A tryptophan on one strand of the target, a DUF1353 domain-containing protein from Pseudomonas, marks the site where a 76-residue minibinder is modelled. Nearby lie an open strand edge, several acidic side chains and a leucine-rich helical surface. All structures and binding outcomes here come from computed models of the complex, not from measurements.

Target sequence: MPFRSDLIVKAVNGSPLWDLVRPLFFVTANGRPVTVPAGYRTDLASVPRPVWWLVPRDDEMARRPAVVHDYIYTNLTRKFTKAEADLVFYQALQEEGMHKPLAWLMYSAVRIGGRGNWSA

Starting binder: MSLEEARRRLRELREEKRKRALRNGWNPIGEDTFVVRPSEKARKLDREYHELLIFLIKVGNIELLREFFRVFFFGQ

Co-folded model of the target and the binder:
Amino acid sequence: MPFRSDLIVKAVNGSPLWDLVRPLFFVTANGRPVTVPAGYRTDLASVPRPVWWLVPRDDEMARRPAVVHDYIYTNLTRKFTKAEADLVFYQALQEEGMHKPLAWLMYSAVRIGGRGNWSA
Amino acid sequence: MSLEEARRRLRELREEKRKRALRNGWNPIGEDTFVVRPSEKARKLDREYHELLIFLIKVGNIELLREFFRVFFFGQ
């Protein structure tokens, strides 16, 4: 089971942001662990901006995948390439139960349009 | 299903999702603390939206795709 934990969050007082209360554990298709640590602060935007043209920003199947993807983009750029991070997003969407054709389109959108958000 | 019916249903599904409060669908487990796990109703709405979108892409509806592109380019 690639997702090894639930996404558990606490509202940040006076802010639209959320903090993870417990780590979110994910294991990639090739066995690489990704741990989004407790305390990671996020807006819980369920989809990256490049995919807003495809799905509503509050798509629930994309919540955990987006948190993992965003974390890699901002904190794991020395361990992952952008191409690898975007493939992780693709895998995570399918693990949440998203139809493969749509998951592929969302993956394609972040491949094309996600370059500006990559911190490296 | 006709393309006009599909377009109308897609708009209805978007509006229904917008009206639903996000954290009302999540499980509270403490003060301001939630497990982010959507209700069965929320999952069904997402699945229906995804299936309809896939259908419209497959039939090649250029006008609907342009509508989605406008959301991306105008940031919303």

At the start, the binder's second strand pairs with target L7, V9 and A11, binder W26 and F34 rest against target W18, and the second helix reaches target M61, H99 and L102. Each step makes one or more swaps in the working design, the best binder so far, and is compared with it.

## Step 1

Q: Is R37Y+E51R predicted to favour or disfavour binding?

A: It disfavours binding in the model. Binder loop residue R37 gives up a salt bridge with target D6, and E51, against target H99, reverses its charge. The variant cannot be placed reliably, so its new contacts are unknown. The starting design stays.

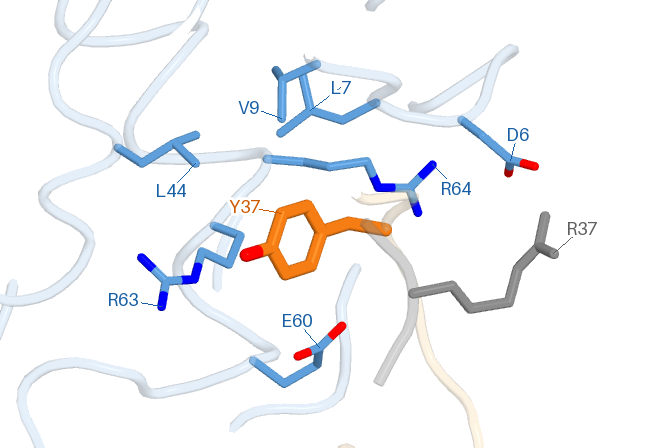
R37Y near target D6, E60 and R63, with the old side chain gray, the new one orange and target residues blue. The close-ups each come from a single predicted structure, whose polar contacts are dashed; only those that persist from model to model count as bonds in the text.

## Step 2

Q: Should D32N+D46H be considered a gain-of-binding variant?

A: Yes, it is predicted to gain binding, and both swaps are kept. Binder N32 retains the backbone hydrogen bond to target A11. In the second helix, D46 sits near the like charge of target D59, whereas H46 meets target M61, M98, H99 and L102 and hydrogen-bonds to the H99 backbone. Less repulsion and better packing plausibly help, though neither swap is tested alone. The binder also shifts, losing salt bridges to target D6 and D58.

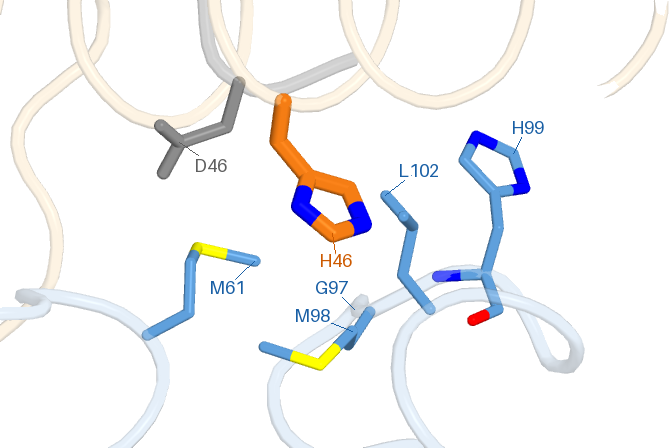
D46H among target M61, M98, H99 and L102, with the old binder laid onto the new pose.

## Step 3

Q: After S39K+L53A, is the binder better or worse than the working design?

A: It is predicted to bind far worse, and is discarded. Binder loop residue S39 hydrogen-bonds to target E60 through both backbone and side chain, while L53 lies against target P101. Lysine may not fit where serine does, and alanine offers less hydrophobic surface, but no dependable complex emerges to show which matters.

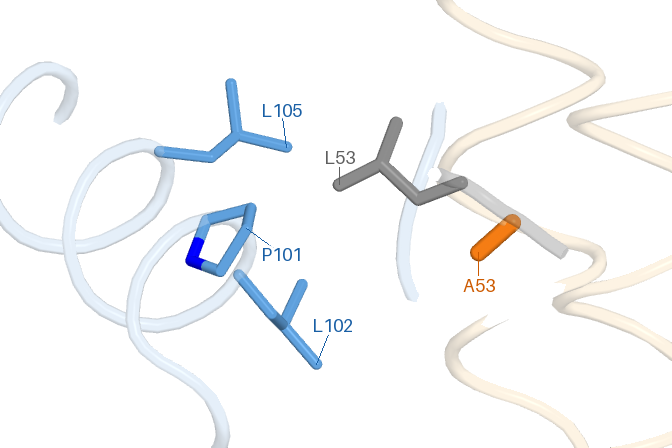
L53A beside target P101, L102 and L105.

## Step 4

Q: What effect does T33V have on affinity for the target?

A: No discernible effect is predicted. On the binder's second strand, T33 only grazes target I8, V9, K10 and V21. Valine, similar in shape and also suited to strands, settles against target K10 without evident benefit, so threonine stays.

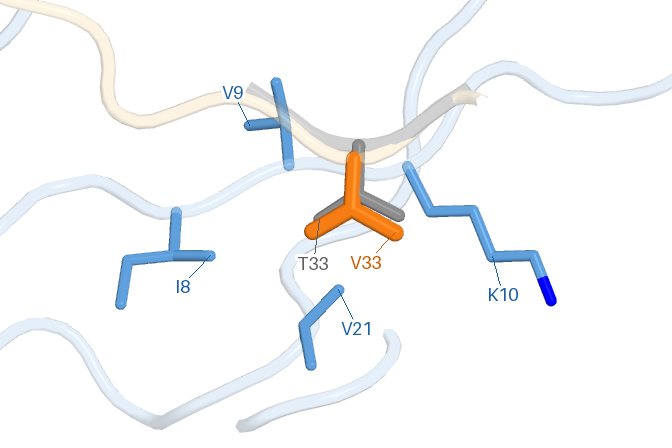
T33V beside target I8, V9, K10 and V21.

## Step 5

Q: How would G25N+F72Q change the interaction with the target?

A: It is expected to weaken it, so neither swap is kept. Binder N25 adds a hydrogen bond from a loop to target E60. In the third helix, however, F72 covers target L102, L105 and M106, and glutamine finds no lasting partner. The lost hydrophobic packing probably outweighs the new bond.

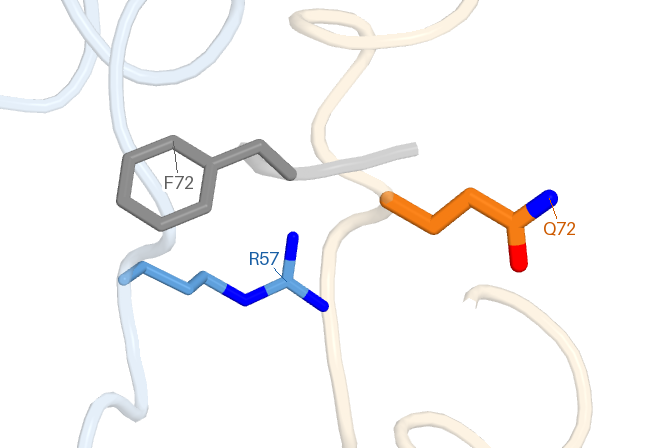
F72Q with target R57, the old binder laid onto the new pose.

## Step 6

Q: Say R43Y+R47E goes into the binder. Gain, loss, or no real change?

A: No real change in predicted binding. Neither second-helix arginine has much contact with the target. Y43 leans on target M61 and hydrogen-bonds to the target E96 backbone, while E47 bonds to target H99. Extra contacts need not improve a design, and the pair is set aside.

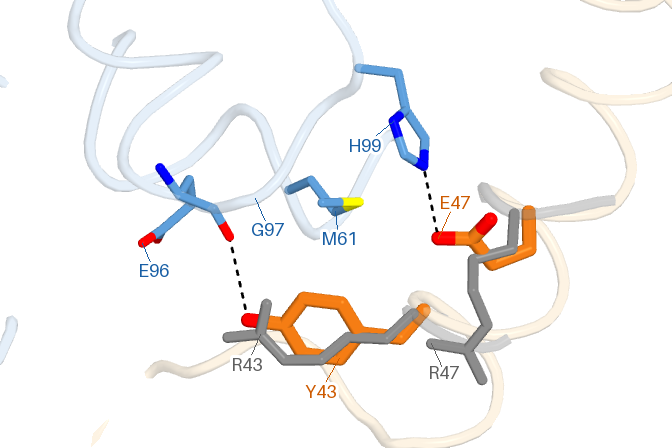
R43Y+R47E near target M61, E96, G97 and H99.

## Step 7

Q: Does R20M+T33G favour or disfavour binding?

A: It does neither in the model, and is not adopted. Binder M20 cannot keep the salt bridge from R20 to target D58, and G33 remains marginal. Binder N32 loses its backbone bond to target A11, while R37 regains its bridge to target D6, so the changes may offset one another.

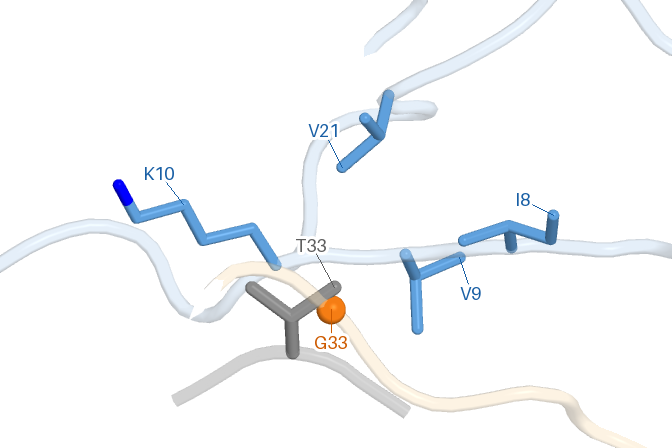
T33G beside target I8, V9, K10 and V21.

## Step 8

Q: Does K17Y+I54P count as a gain-of-binding variant?

A: No, it is predicted to lose binding, and is dropped. Binder Y17 sits more firmly on target P56 than lysine does, while P54 loses isoleucine's faint contact with target P101. Proline may distort the second helix, which would fit binder H46 parting from target L102. Binder F72 also leaves target L105.

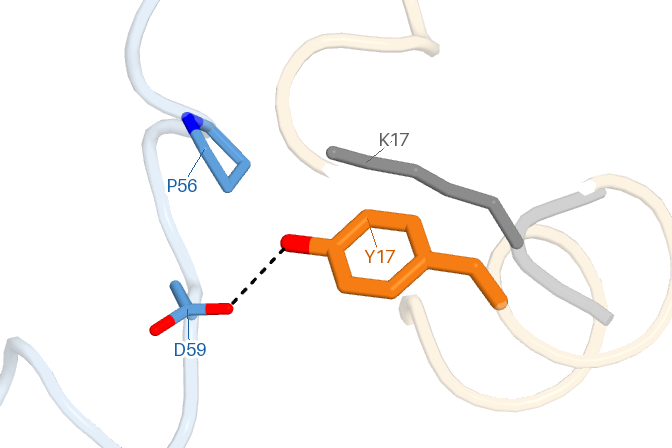
K17Y near target P56 and D59.

## Step 9

Q: With S39H+F73Y, how does the binder compare with the working design?

A: It is predicted to bind far worse, and is not kept. The swaps remove the serine that bonds to target E60 and add a hydroxyl to binder F73, which rests on nonpolar target V55 and L105. Either could be costly, and the variant's placement is too uncertain to tell.

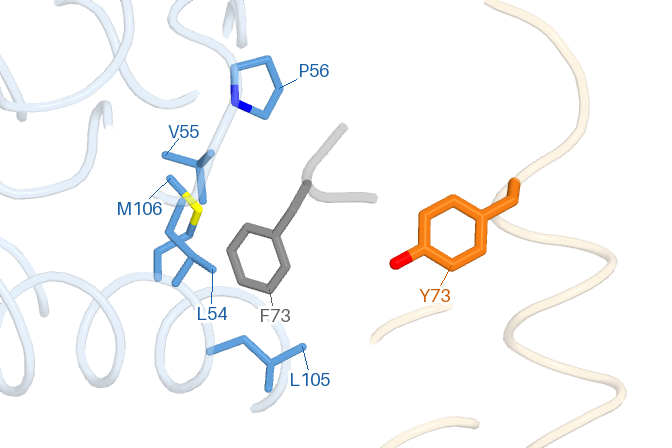
F73Y near target L54, V55 and L105, with the variant laid onto the earlier design's pose.

## Step 10

Q: Evaluate the effect of V35K+R47E on affinity.

A: Predicted affinity increases, and both swaps join the working design. On the binder's second strand, V35 touches target D6 and I8, whereas K35 lies along D6 and forms a salt bridge with it. Binder E47 contacts and hydrogen-bonds to target H99, where arginine has no stable partner. R47E is part of a neutral pair in step 6, which points toward K35 without isolating it.

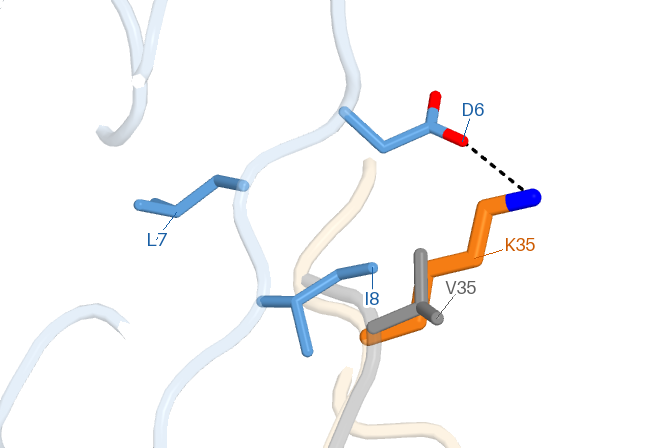
V35K beside target D6, L7 and I8.

## Step 11

Q: How would F34Q+R37Y alter the interaction?

A: It would greatly weaken the modelled interaction, so the working design stands. Binder F34 pairs with the backbone of target V9 and sets its ring against target W18, while R37 now only brushes target E60. Losing the ring is the likelier cause, although R37Y also appears in the losing pair of step 1 and neither variant yields a trustworthy structure.

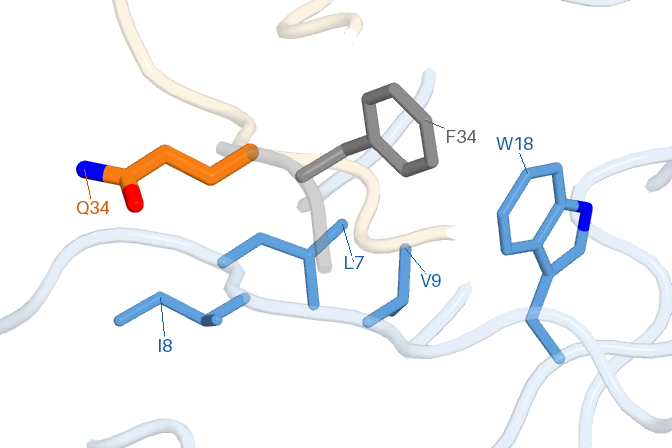
F34Q near target L7, I8, V9 and W18.

## Step 12

Q: Suppose the binder carries K35E+L53N. Gain, loss, or no real change?

A: A large predicted loss, and both swaps are dropped. Binder E35 replaces the salt bridge to target D6 with a like charge. Polar N53 still meets target L102 but lacks leucine's contact with target P101. Binder S39 also loses its bonds to target E60. Repulsion and poorer hydrophobic packing may both contribute.

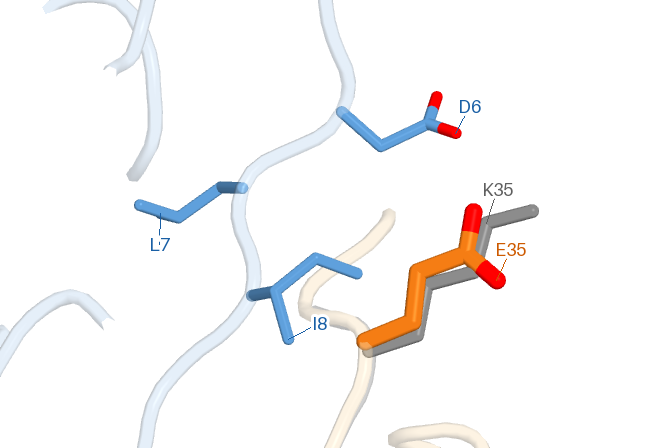
K35E beside target D6, L7 and I8.

## Step 13

Q: Comment on whether S39K+F69H favours or disfavours binding.

A: It strongly disfavours predicted binding, and is discarded. The serine that bonds to target E60 is replaced, and binder F69, against target L105, becomes more polar. The model finds no convincing arrangement. Steps 3, 9 and 13 all replace S39 and fare very badly, but each also alters a hydrophobic contact, so the serine's importance remains an inference.

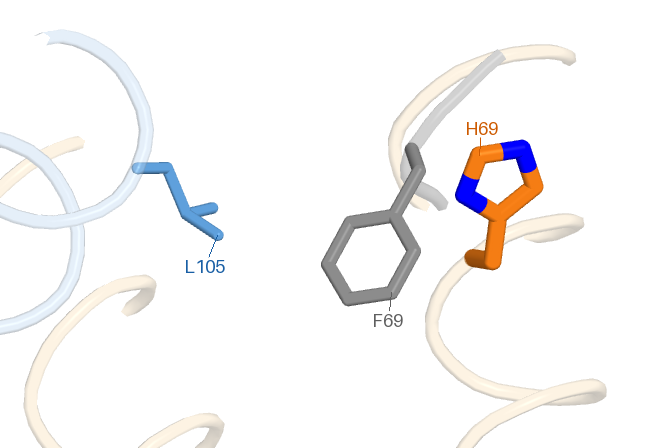
F69H near target L105, with the variant laid onto the earlier design's pose.

## Step 14

Q: Should R23K+E47K be considered a gain-of-binding variant?

A: No, it loses binding in the prediction, and is not adopted. Binder R23 only skims target W18, and K23 has no regular contact. K47 loses the hydrogen bond and most of the packing that E47 makes with target H99, which seems the more important change.

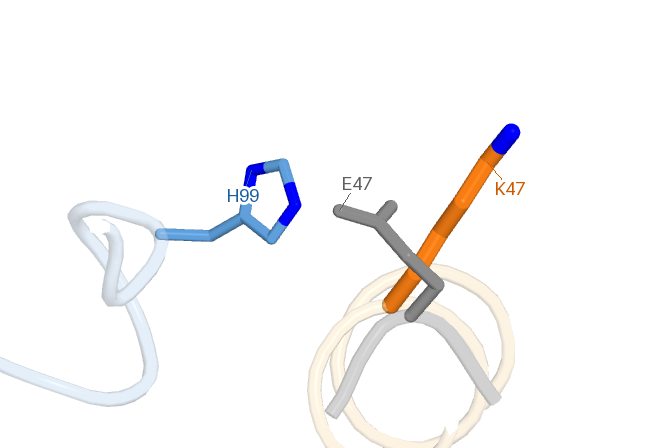
E47K beside target H99.

## Step 15

Q: After F34Y, is the binder better or worse than the working design?

A: It is predicted to bind worse, so phenylalanine stays. Binder Y34 keeps both the backbone bond to target V9 and the contact with target W18, so local contacts do not explain the result. Farther away, binder N24 and S39 lose hydrogen bonds to target R63 and E60 respectively, suggesting that the added hydroxyl disturbs how the binder sits.

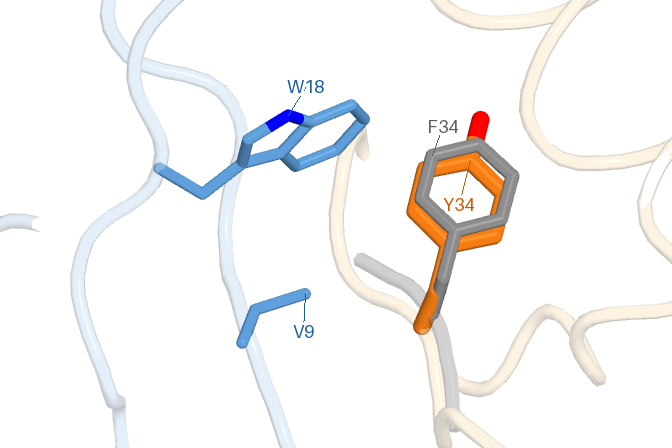
F34Y beside target V9 and W18.

## Step 16

Q: What does Y49E do to affinity for the target?

A: Computed affinity increases, and the swap is kept. In the binder's second helix, Y49 scarcely reaches target L102, while E49 rests against it. Binder L53 meanwhile leaves target P101. The gain belongs to this one swap, but the contacts do not readily explain it, since glutamate is no obvious partner for leucine.

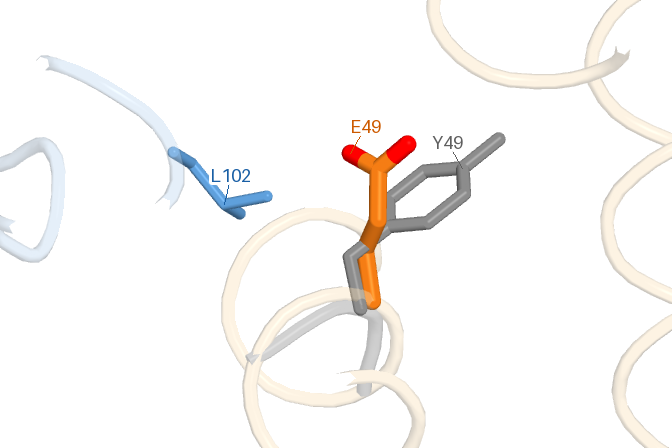
Y49E beside target L102.

## Step 17

Q: How would R20H+I54N change the interaction with the target?

A: It is predicted to weaken it, and is dropped. Binder R20 now forms a salt bridge with target E60, which histidine fails to maintain. N54, like isoleucine, hardly meets target P101, but asparagine is less suited to a helix. The binder shifts, with its L10 and R14 reaching target L54 while its H46 leaves target L102 and its E47 leaves target H99. Either swap could drive the movement.

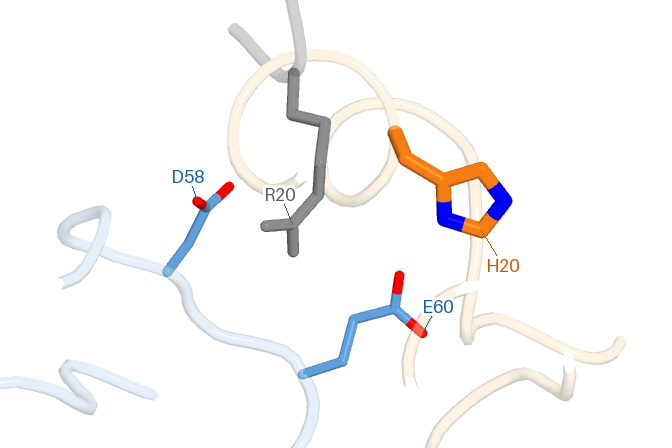
R20H near target D58 and E60.

## What the target wants

The best design is the one from step 16. It carries D32N+V35K+D46H+R47E+Y49E and is predicted to bind far better than the start.

Final binder: MSLEEARRRLRELREEKRKRALRNGWNPIGENTFKVRPSEKARKLHEEEHELLIFLIKVGNIELLREFFRVFFFGQ

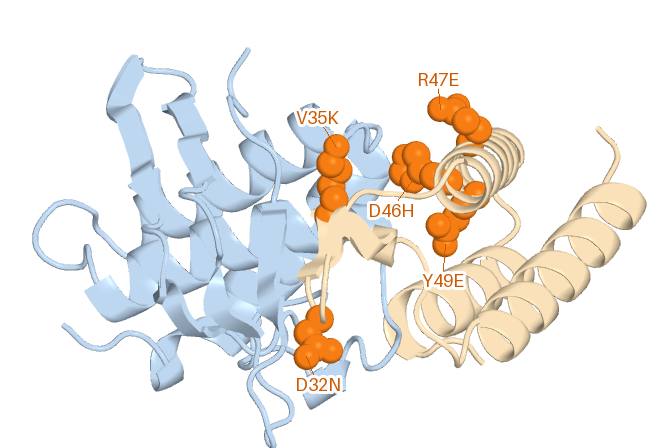
The whole final complex, with the target pale blue, the binder pale orange and side chains that differ from the start as orange spheres.

The predictions favour a binder that pairs its backbone at positions 32, 34 and 36 with target A11, V9 and L7. Binder W26 and F34 cover target W18, with phenylalanine preferred even over tyrosine at 34. Position 33 is tolerant. The target's acidic residues appear to suit positive or hydrogen-bonding partners: binder K35 for target D6, and binder R20 and the small S39 for target E60.

On the helical surface, the favoured design places H46 among target M61, M98 and L102, E47 at target H99, and glutamate rather than tyrosine at 49. Binder L53, F68, F69, F72, F73 and F74 supply hydrophobic cover for target L54, V55, L102, L105 and M106.

Although most of the evidence comes from paired swaps, the predictions argue against putting acids beside target acids, replacing binder S39, shrinking the hydrophobic contacts or making them polar, and placing poor helix formers at binder position 54.